Shaping a nanobody against a phage repressor protein

A phenylalanine at the very end of the chain is the landmark of this site on a phage repressor protein, where it lies among the hydrophobic side chains of two helices. The binder is a nanobody that approaches through its CDR2 and CDR3 loops. All structures here are models, and every verdict on binding comes from a prediction, with nothing measured.

Target sequence: MVVNTQKLKGKIVEKNTTQENVAKLCGMDRTTFYRKMKKGGDDFTIGEIHSMVSGIPLTKDEAMEIFF

Starting nanobody, numbered sequentially along the chain: QVQLQESGGGLVQAGGSLRLSCAASGRTSSIQAVGWFRQAPGKEREFVATILWELGLPYYTDSVKGRFTISRDNAKNTVYLQMNSLKPDDTAVYYCAAKTSKRFRPGVREYYDYWGQGTQVTVSS

Predicted starting complex, target first:
Amino acid sequence: MVVNTQKLKGKIVEKNTTQENVAKLCGMDRTTFYRKMKKGGDDFTIGEIHSMVSGIPLTKDEAMEIFF
Amino acid sequence: QVQLQESGGGLVQAGGSLRLSCAASGRTSSIQAVGWFRQAPGKEREFVATILWELGLPYYTDSVKGRFTISRDNAKNTVYLQMNSLKPDDTAVYYCAAKTSKRFRPGVREYYDYWGQGTQVTVSS
Repeated sequence: MVVNTQKLKGKIVEKNTTQENVAKLCGMDRTTFYRKMKKGGDDFTIGEIHSMVSGIPLTKDEAMEIFF
Repeated sequence: QVQLQESGGGLVQAGGSLRLSCAASGRTSSIQAVGWFRQAPGKEREFVATILWELGLPYYTDSVKGRFTISRDNAKNTVYLQMNSLKPDDTAVYYCAAKTSKRFRPGVREYYDYWGQGTQVTVSS
């Protein structure tokens, strides 16, 4: 299973934020976030997904489309 | 230490419904997700559905999507599996399982650390 990283990137732009800001929400540096995105999102933890959902923010439906 | 107790299994005719419950107790603060697996005679235990504990995001295997609904009662540390439009192929022992691993991937059996004793669901034609 692979996270829909293209849809995640699209939502980041739509919500007027950056991947750098999202990395900070998740408690990681920019390089680590880019690496996890490059690997298709499989390395994100449940806590990191929670931070993205609450902090970007994402609706429940958007989160299901991106992560499930 | 997390303890899980399933209930709600039984015998039902095809097309019928059942609701399974899984009550969690012990160190429930460590739970990341609770899900259901099932095992039919002669088959491997297979993933059915899971719900992320805090976010409430559900995930389903394809064969139950649209028929089964997993949910959590925020107040009771209890997860439910509403099973509608039941088919004979759904006949199995259903096991509740709790994941304390922070790894995200749903449906990975090895990430589930705690298991209930199982409840039998039998769907007759």

Each design makes one replacement in the incumbent, the best nanobody so far. Replacements always name nanobody residues.

The first design is K99->R in CDR3, where the lysine only grazes target I46. Predicted binding is essentially unchanged, and K99 stays. Arginine grazes I46 too, so exchanging these long cations seems to matter little.

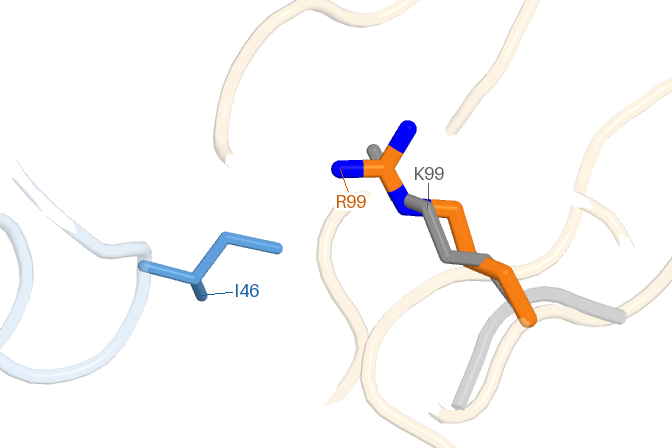
K99->R near target I46, with the old side chain gray, the new one orange and target residues blue. Dashes in these pictures mark polar contacts in a single prediction; the text counts only contacts that most of the models share.

P58->Y replaces a CDR2 proline resting against target M64. The design ranks better and becomes the incumbent. Tyrosine keeps that contact while its neighbor L57 trades target K60 for M64, and Y59 and K102 pick up target M1 and T45. A broad ring probably suits the flexible methionine, though removing proline may also help the loop settle.

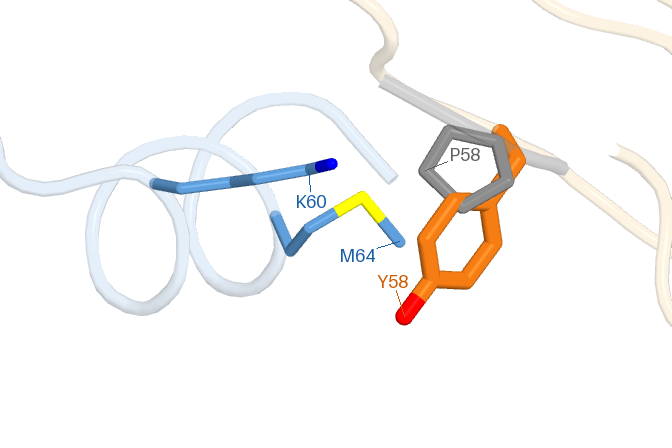
P58->Y with target K60 and M64.

K102->D reverses the charge of a CDR3 lysine that lies against target T45 and shares a backbone hydrogen bond with I46. Predicted binding is much weaker. Aspartate keeps both interactions and adds hydrogen bonds to T45 and the G47 backbone, while nanobody F104 loses target F67. The extra bonds may not repay the cost of stripping water from a carboxylate.

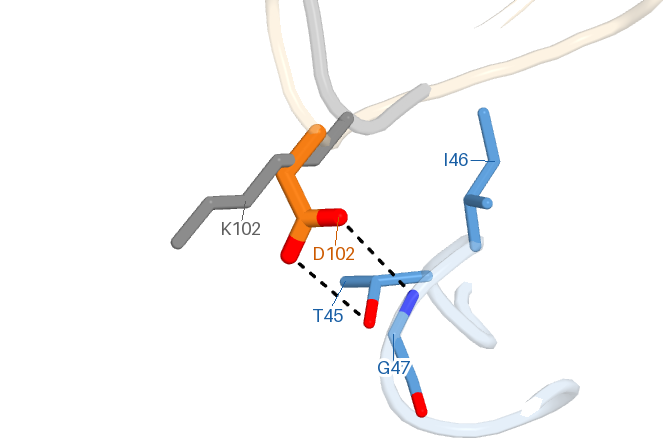
K102->D with target T45, I46 and G47.

Y58->R exchanges the ring on target M64 for a long cation. It underperforms badly in silico. Arginine merely brushes M64 and F68, and the nanobody's G56 loses its backbone hydrogen bond to target K60. Repulsion from that lysine plausibly compounds the lost packing.

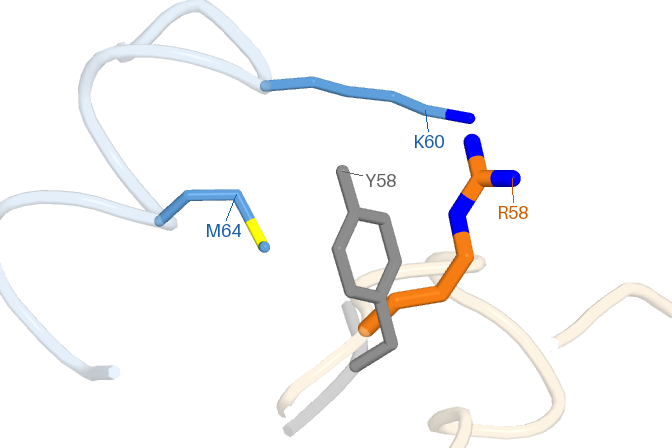
Y58->R with target K60 and M64.

L52->V shortens a CDR2 leucine that touches target I46 and F68. The predicted effect is strongly negative. No reliable pose emerges, so there are no contacts to interpret, but valine may be too short to span those two residues.

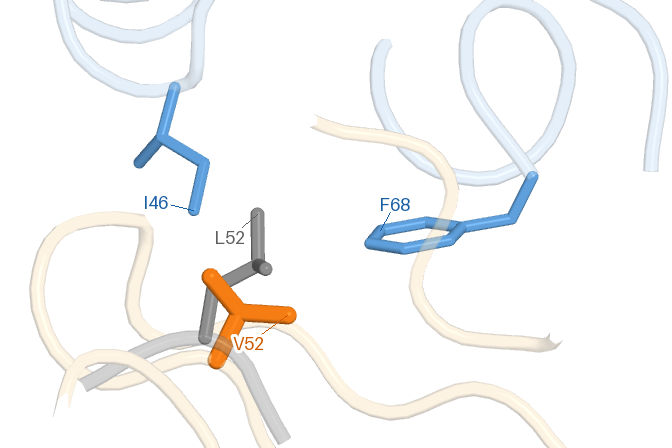
L52->V with target I46 and F68.

G107->E adds a side chain at a CDR3 position with no consistent target contact. Predicted binding is improved, and this is the new incumbent. Glutamate lightly touches target M1, and nanobody L57 regains K60. Such light contact explains little, though an acid could suit the target's amino terminus, and replacing glycine may steady the loop.

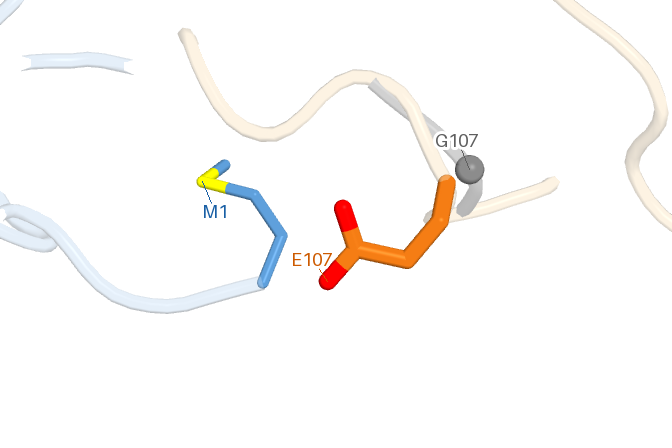
G107->E with target M1.

F104->V removes a CDR3 ring that contacts target M1, V3, I46, I49, F67 and F68. The design ranks worse. Valine gains T45 but loses V3 and F67, and neighboring R105 comes off target M1. A short side chain that branches next to the backbone probably fills this hydrophobic hollow poorly.

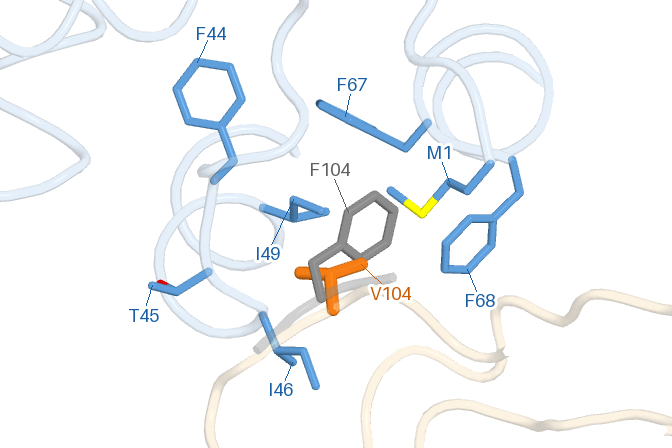
F104->V with target M1, F44, T45, I46, I49, F67 and F68.

S101->I enlarges a CDR3 serine in glancing contact with target I46. Predicted binding is sharply reduced. Isoleucine finds no stable partner on the target. The contacts do not explain so large a drop, but the bulk might disturb the loop just before K102.

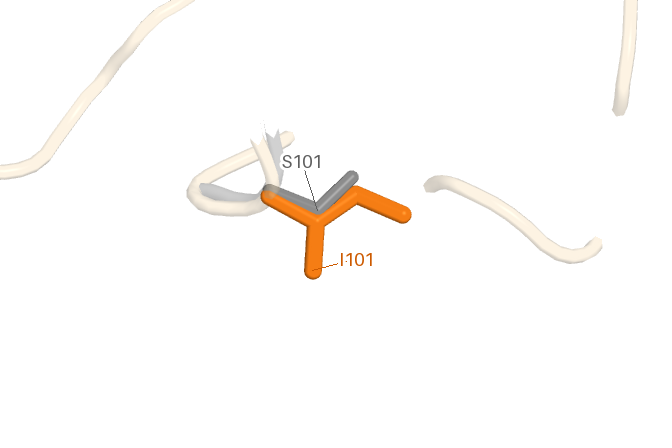
S101->I, with no target residue close enough to be drawn.

Y58->N puts a small amide in place of the tyrosine against target M64. This underperforms the incumbent in silico. Asparagine only skims M64 and F68, apparently giving up the packing with nothing in return. The drop is milder than with arginine, consistent with an added penalty for positive charge.

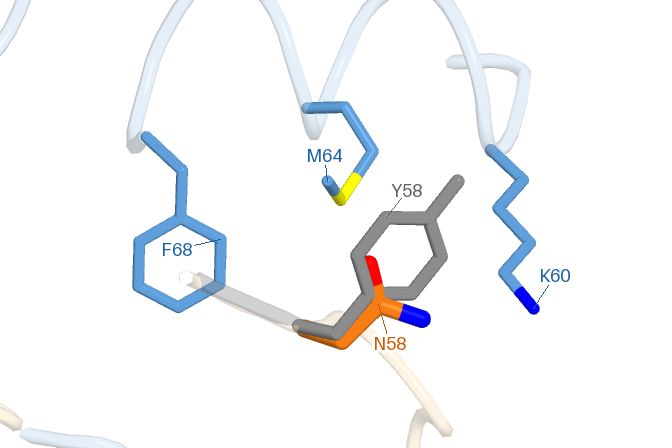
Y58->N with target K60, M64 and F68.

L52->R introduces a charge where leucine meets target I46 and F68. It ranks far worse, and the modelled complex has no trustworthy arrangement. Arginine has the reach that valine lacks, so length alone seems insufficient. These nonpolar partners offer its charge no compensation.

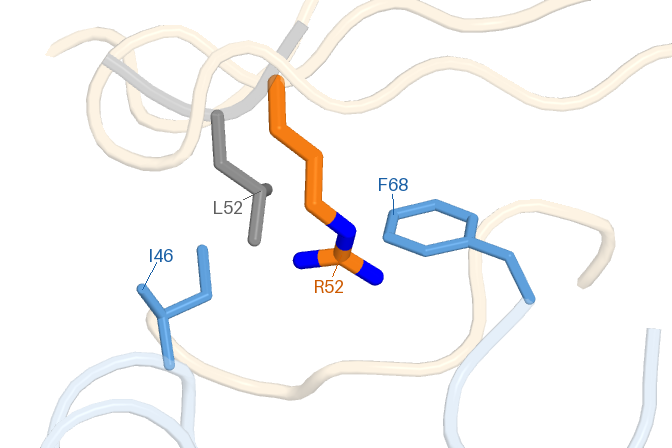
L52->R with target I46 and F68.

F104->L puts an aliphatic side chain in place of the ring that spans target M1, V3, I46, I49, F67 and F68. Predicted binding is stronger, and the design takes over as incumbent. Leucine contacts just M1, I49 and F68, and nanobody L57 loses K60, so the contacts alone do not explain the gain. Leucine may reach deeper than valine while fitting more easily than phenylalanine.

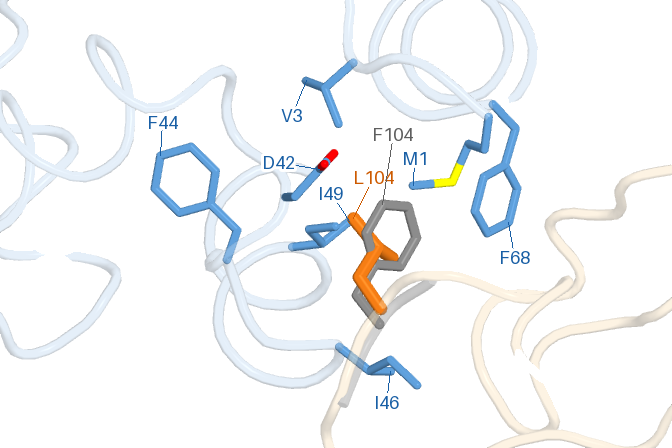
F104->L with target M1, V3, D42, F44, I46, I49 and F68.

P106->I replaces a CDR3 proline nestled against target M1 and F68. The predicted effect is negative. Isoleucine keeps both partners, but neighboring R105 loses contact with target M1 and D42. Proline's rigid backbone likely helps hold that arginine in position.

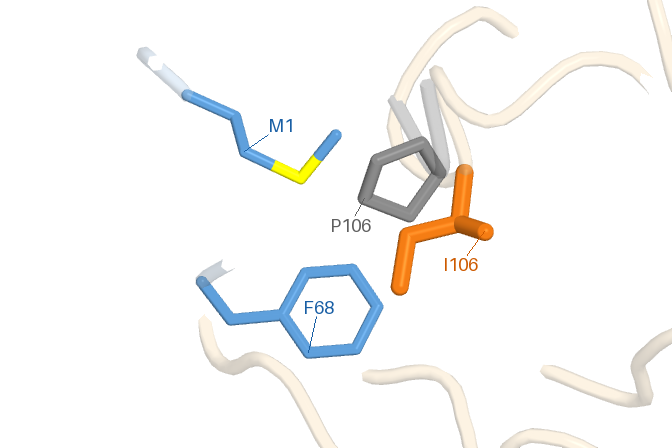
P106->I with target M1 and F68.

G56->T changes the CDR2 glycine whose backbone hydrogen-bonds to target K60. Predicted binding is reduced. Threonine still bonds to K60, but the original backbone interaction is gone. Glycine may allow a turn geometry that a branched residue strains.

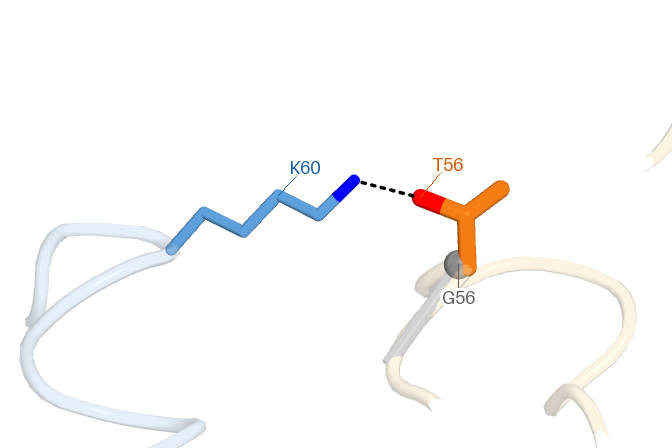
G56->T with target K60.

L57->F enlarges a CDR2 leucine lying across target A63, M64 and F68. The design ranks worse. The ring adds V53 and K60, and nanobody E54 reaches target H50, but L55 loses I49 and V53, and G56 loses its bond to K60. The larger side chain seems to win contacts by displacing its neighbors.

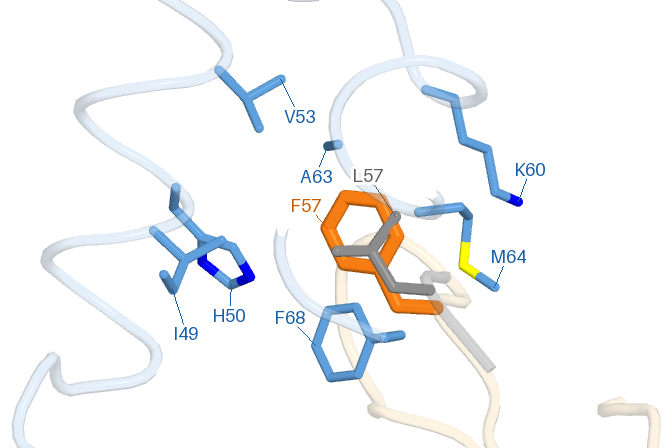
L57->F with target I49, H50, V53, K60, A63, M64 and F68.

E54->H alters a CDR2 glutamate with no lasting hold on the target. Predicted binding is about the same, so the incumbent stands. Histidine only brushes target H50, suggesting that this position is peripheral.

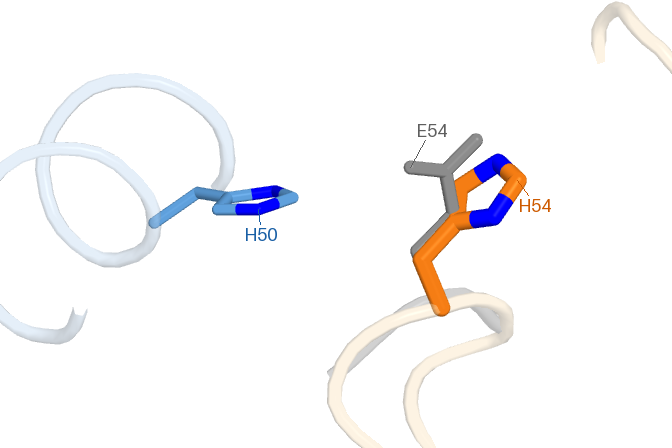
E54->H with target H50.

L57->I swaps the leucine on target A63, M64 and F68 for its isomer. Predicted binding is far weaker. Isoleucine retains only F68. Nanobody L55 shifts from V53 toward I46 and F68, L52 loses I46, and the bond from G56 to K60 disappears. As with phenylalanine, a different shape appears to unsettle the whole loop, even though the size is identical here.

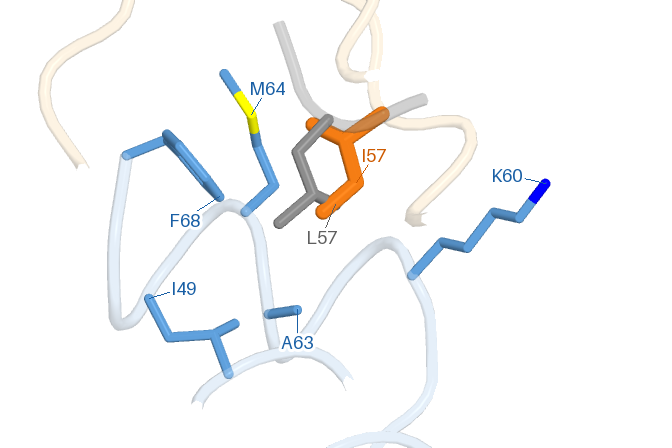
L57->I with target I49, K60, A63, M64 and F68.

Y58->E places an acid where tyrosine covers target M64. It ranks level with the incumbent, and Y58 is kept. Glutamate gives up M64 but forms a salt bridge with target K60, which nanobody L57 also touches again. The charge pair plausibly offsets the lost packing, something neither asparagine nor arginine can offer.

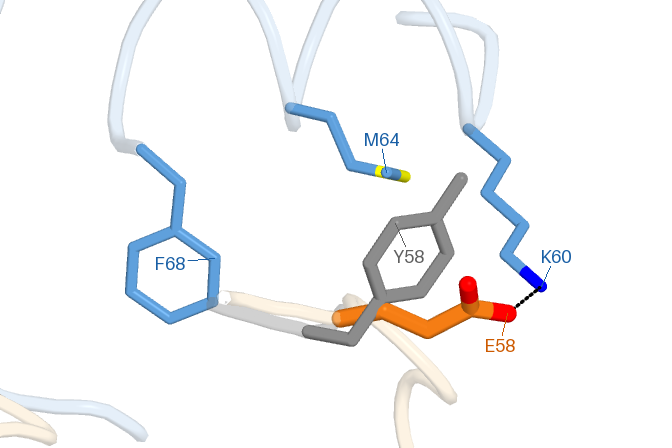
Y58->E with target K60, M64 and F68.

L55->W brings a large ring to the CDR2 leucine site touching target I49, H50 and V53. It underperforms by a wide margin in silico. Tryptophan keeps I49 and H50 and hydrogen-bonds to the histidine, but loses V53. It is probably too bulky to sit snugly along this helix.

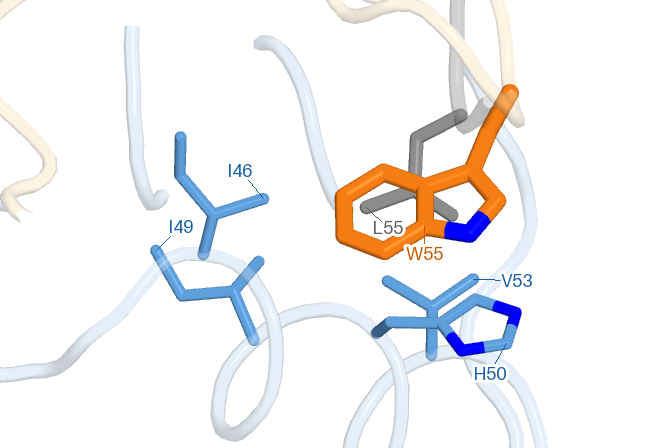
L55->W with target I46, I49, H50 and V53.

L52->K puts a flexible cation in place of the leucine against target I46 and F68. Predicted binding is greatly reduced, with no dependable pose. Together with valine and arginine, this suggests the position needs both leucine's reach and its nonpolar tip.

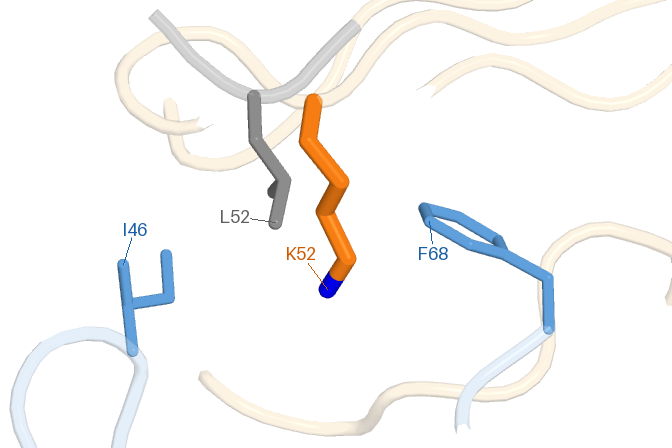
L52->K with target I46 and F68.

The best design overall carries P58->Y + G107->E + F104->L. It ranks far better than the start, and its interface is predicted with confidence.

Final sequence: QVQLQESGGGLVQAGGSLRLSCAASGRTSSIQAVGWFRQAPGKEREFVATILWELGLYYYTDSVKGRFTISRDNAKNTVYLQMNSLKPDDTAVYYCAAKTSKRLRPEVREYYDYWGQGTQVTVSS

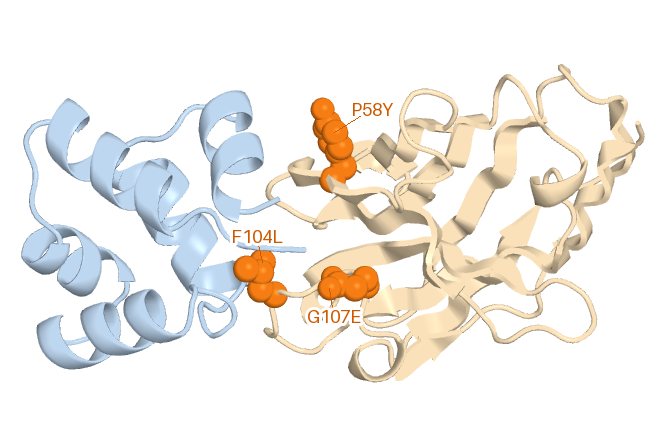
The whole final complex, with the target pale blue, the nanobody pale orange and the side chains that differ from the start as orange spheres.

For this target, the predictions favor a closely fitted hydrophobic surface around its F68, supplied by nanobody L52, L57, Y59, L104 and P106, with L55 covering target I49, H50 and V53. Leucine is preferred over every alternative tried at 52, 55, 57 and 104. Position 58 does best with either a tyrosine against target M64 or a glutamate paired with K60.

Polar contacts frame that surface. In the final model, the nanobody's G56 and K102 use their backbones to hydrogen-bond to target K60 and I46, R105 forms a salt bridge with D42, and Y59 and E107 bond to the backbone of M1. The predictions favor keeping G56, S101 and P106, probably for loop shape, while 54 and 99 tolerate the replacements tried.

They disfavor positive charge at 52 or 58, a small amide at 58, aspartate at 102, large rings at 55 or 57, and side chains that branch next to the backbone at 52, 56, 57, 101, 104 or 106. Here, predicted binding appears to depend more on how well each side chain fits than on how many contacts it makes.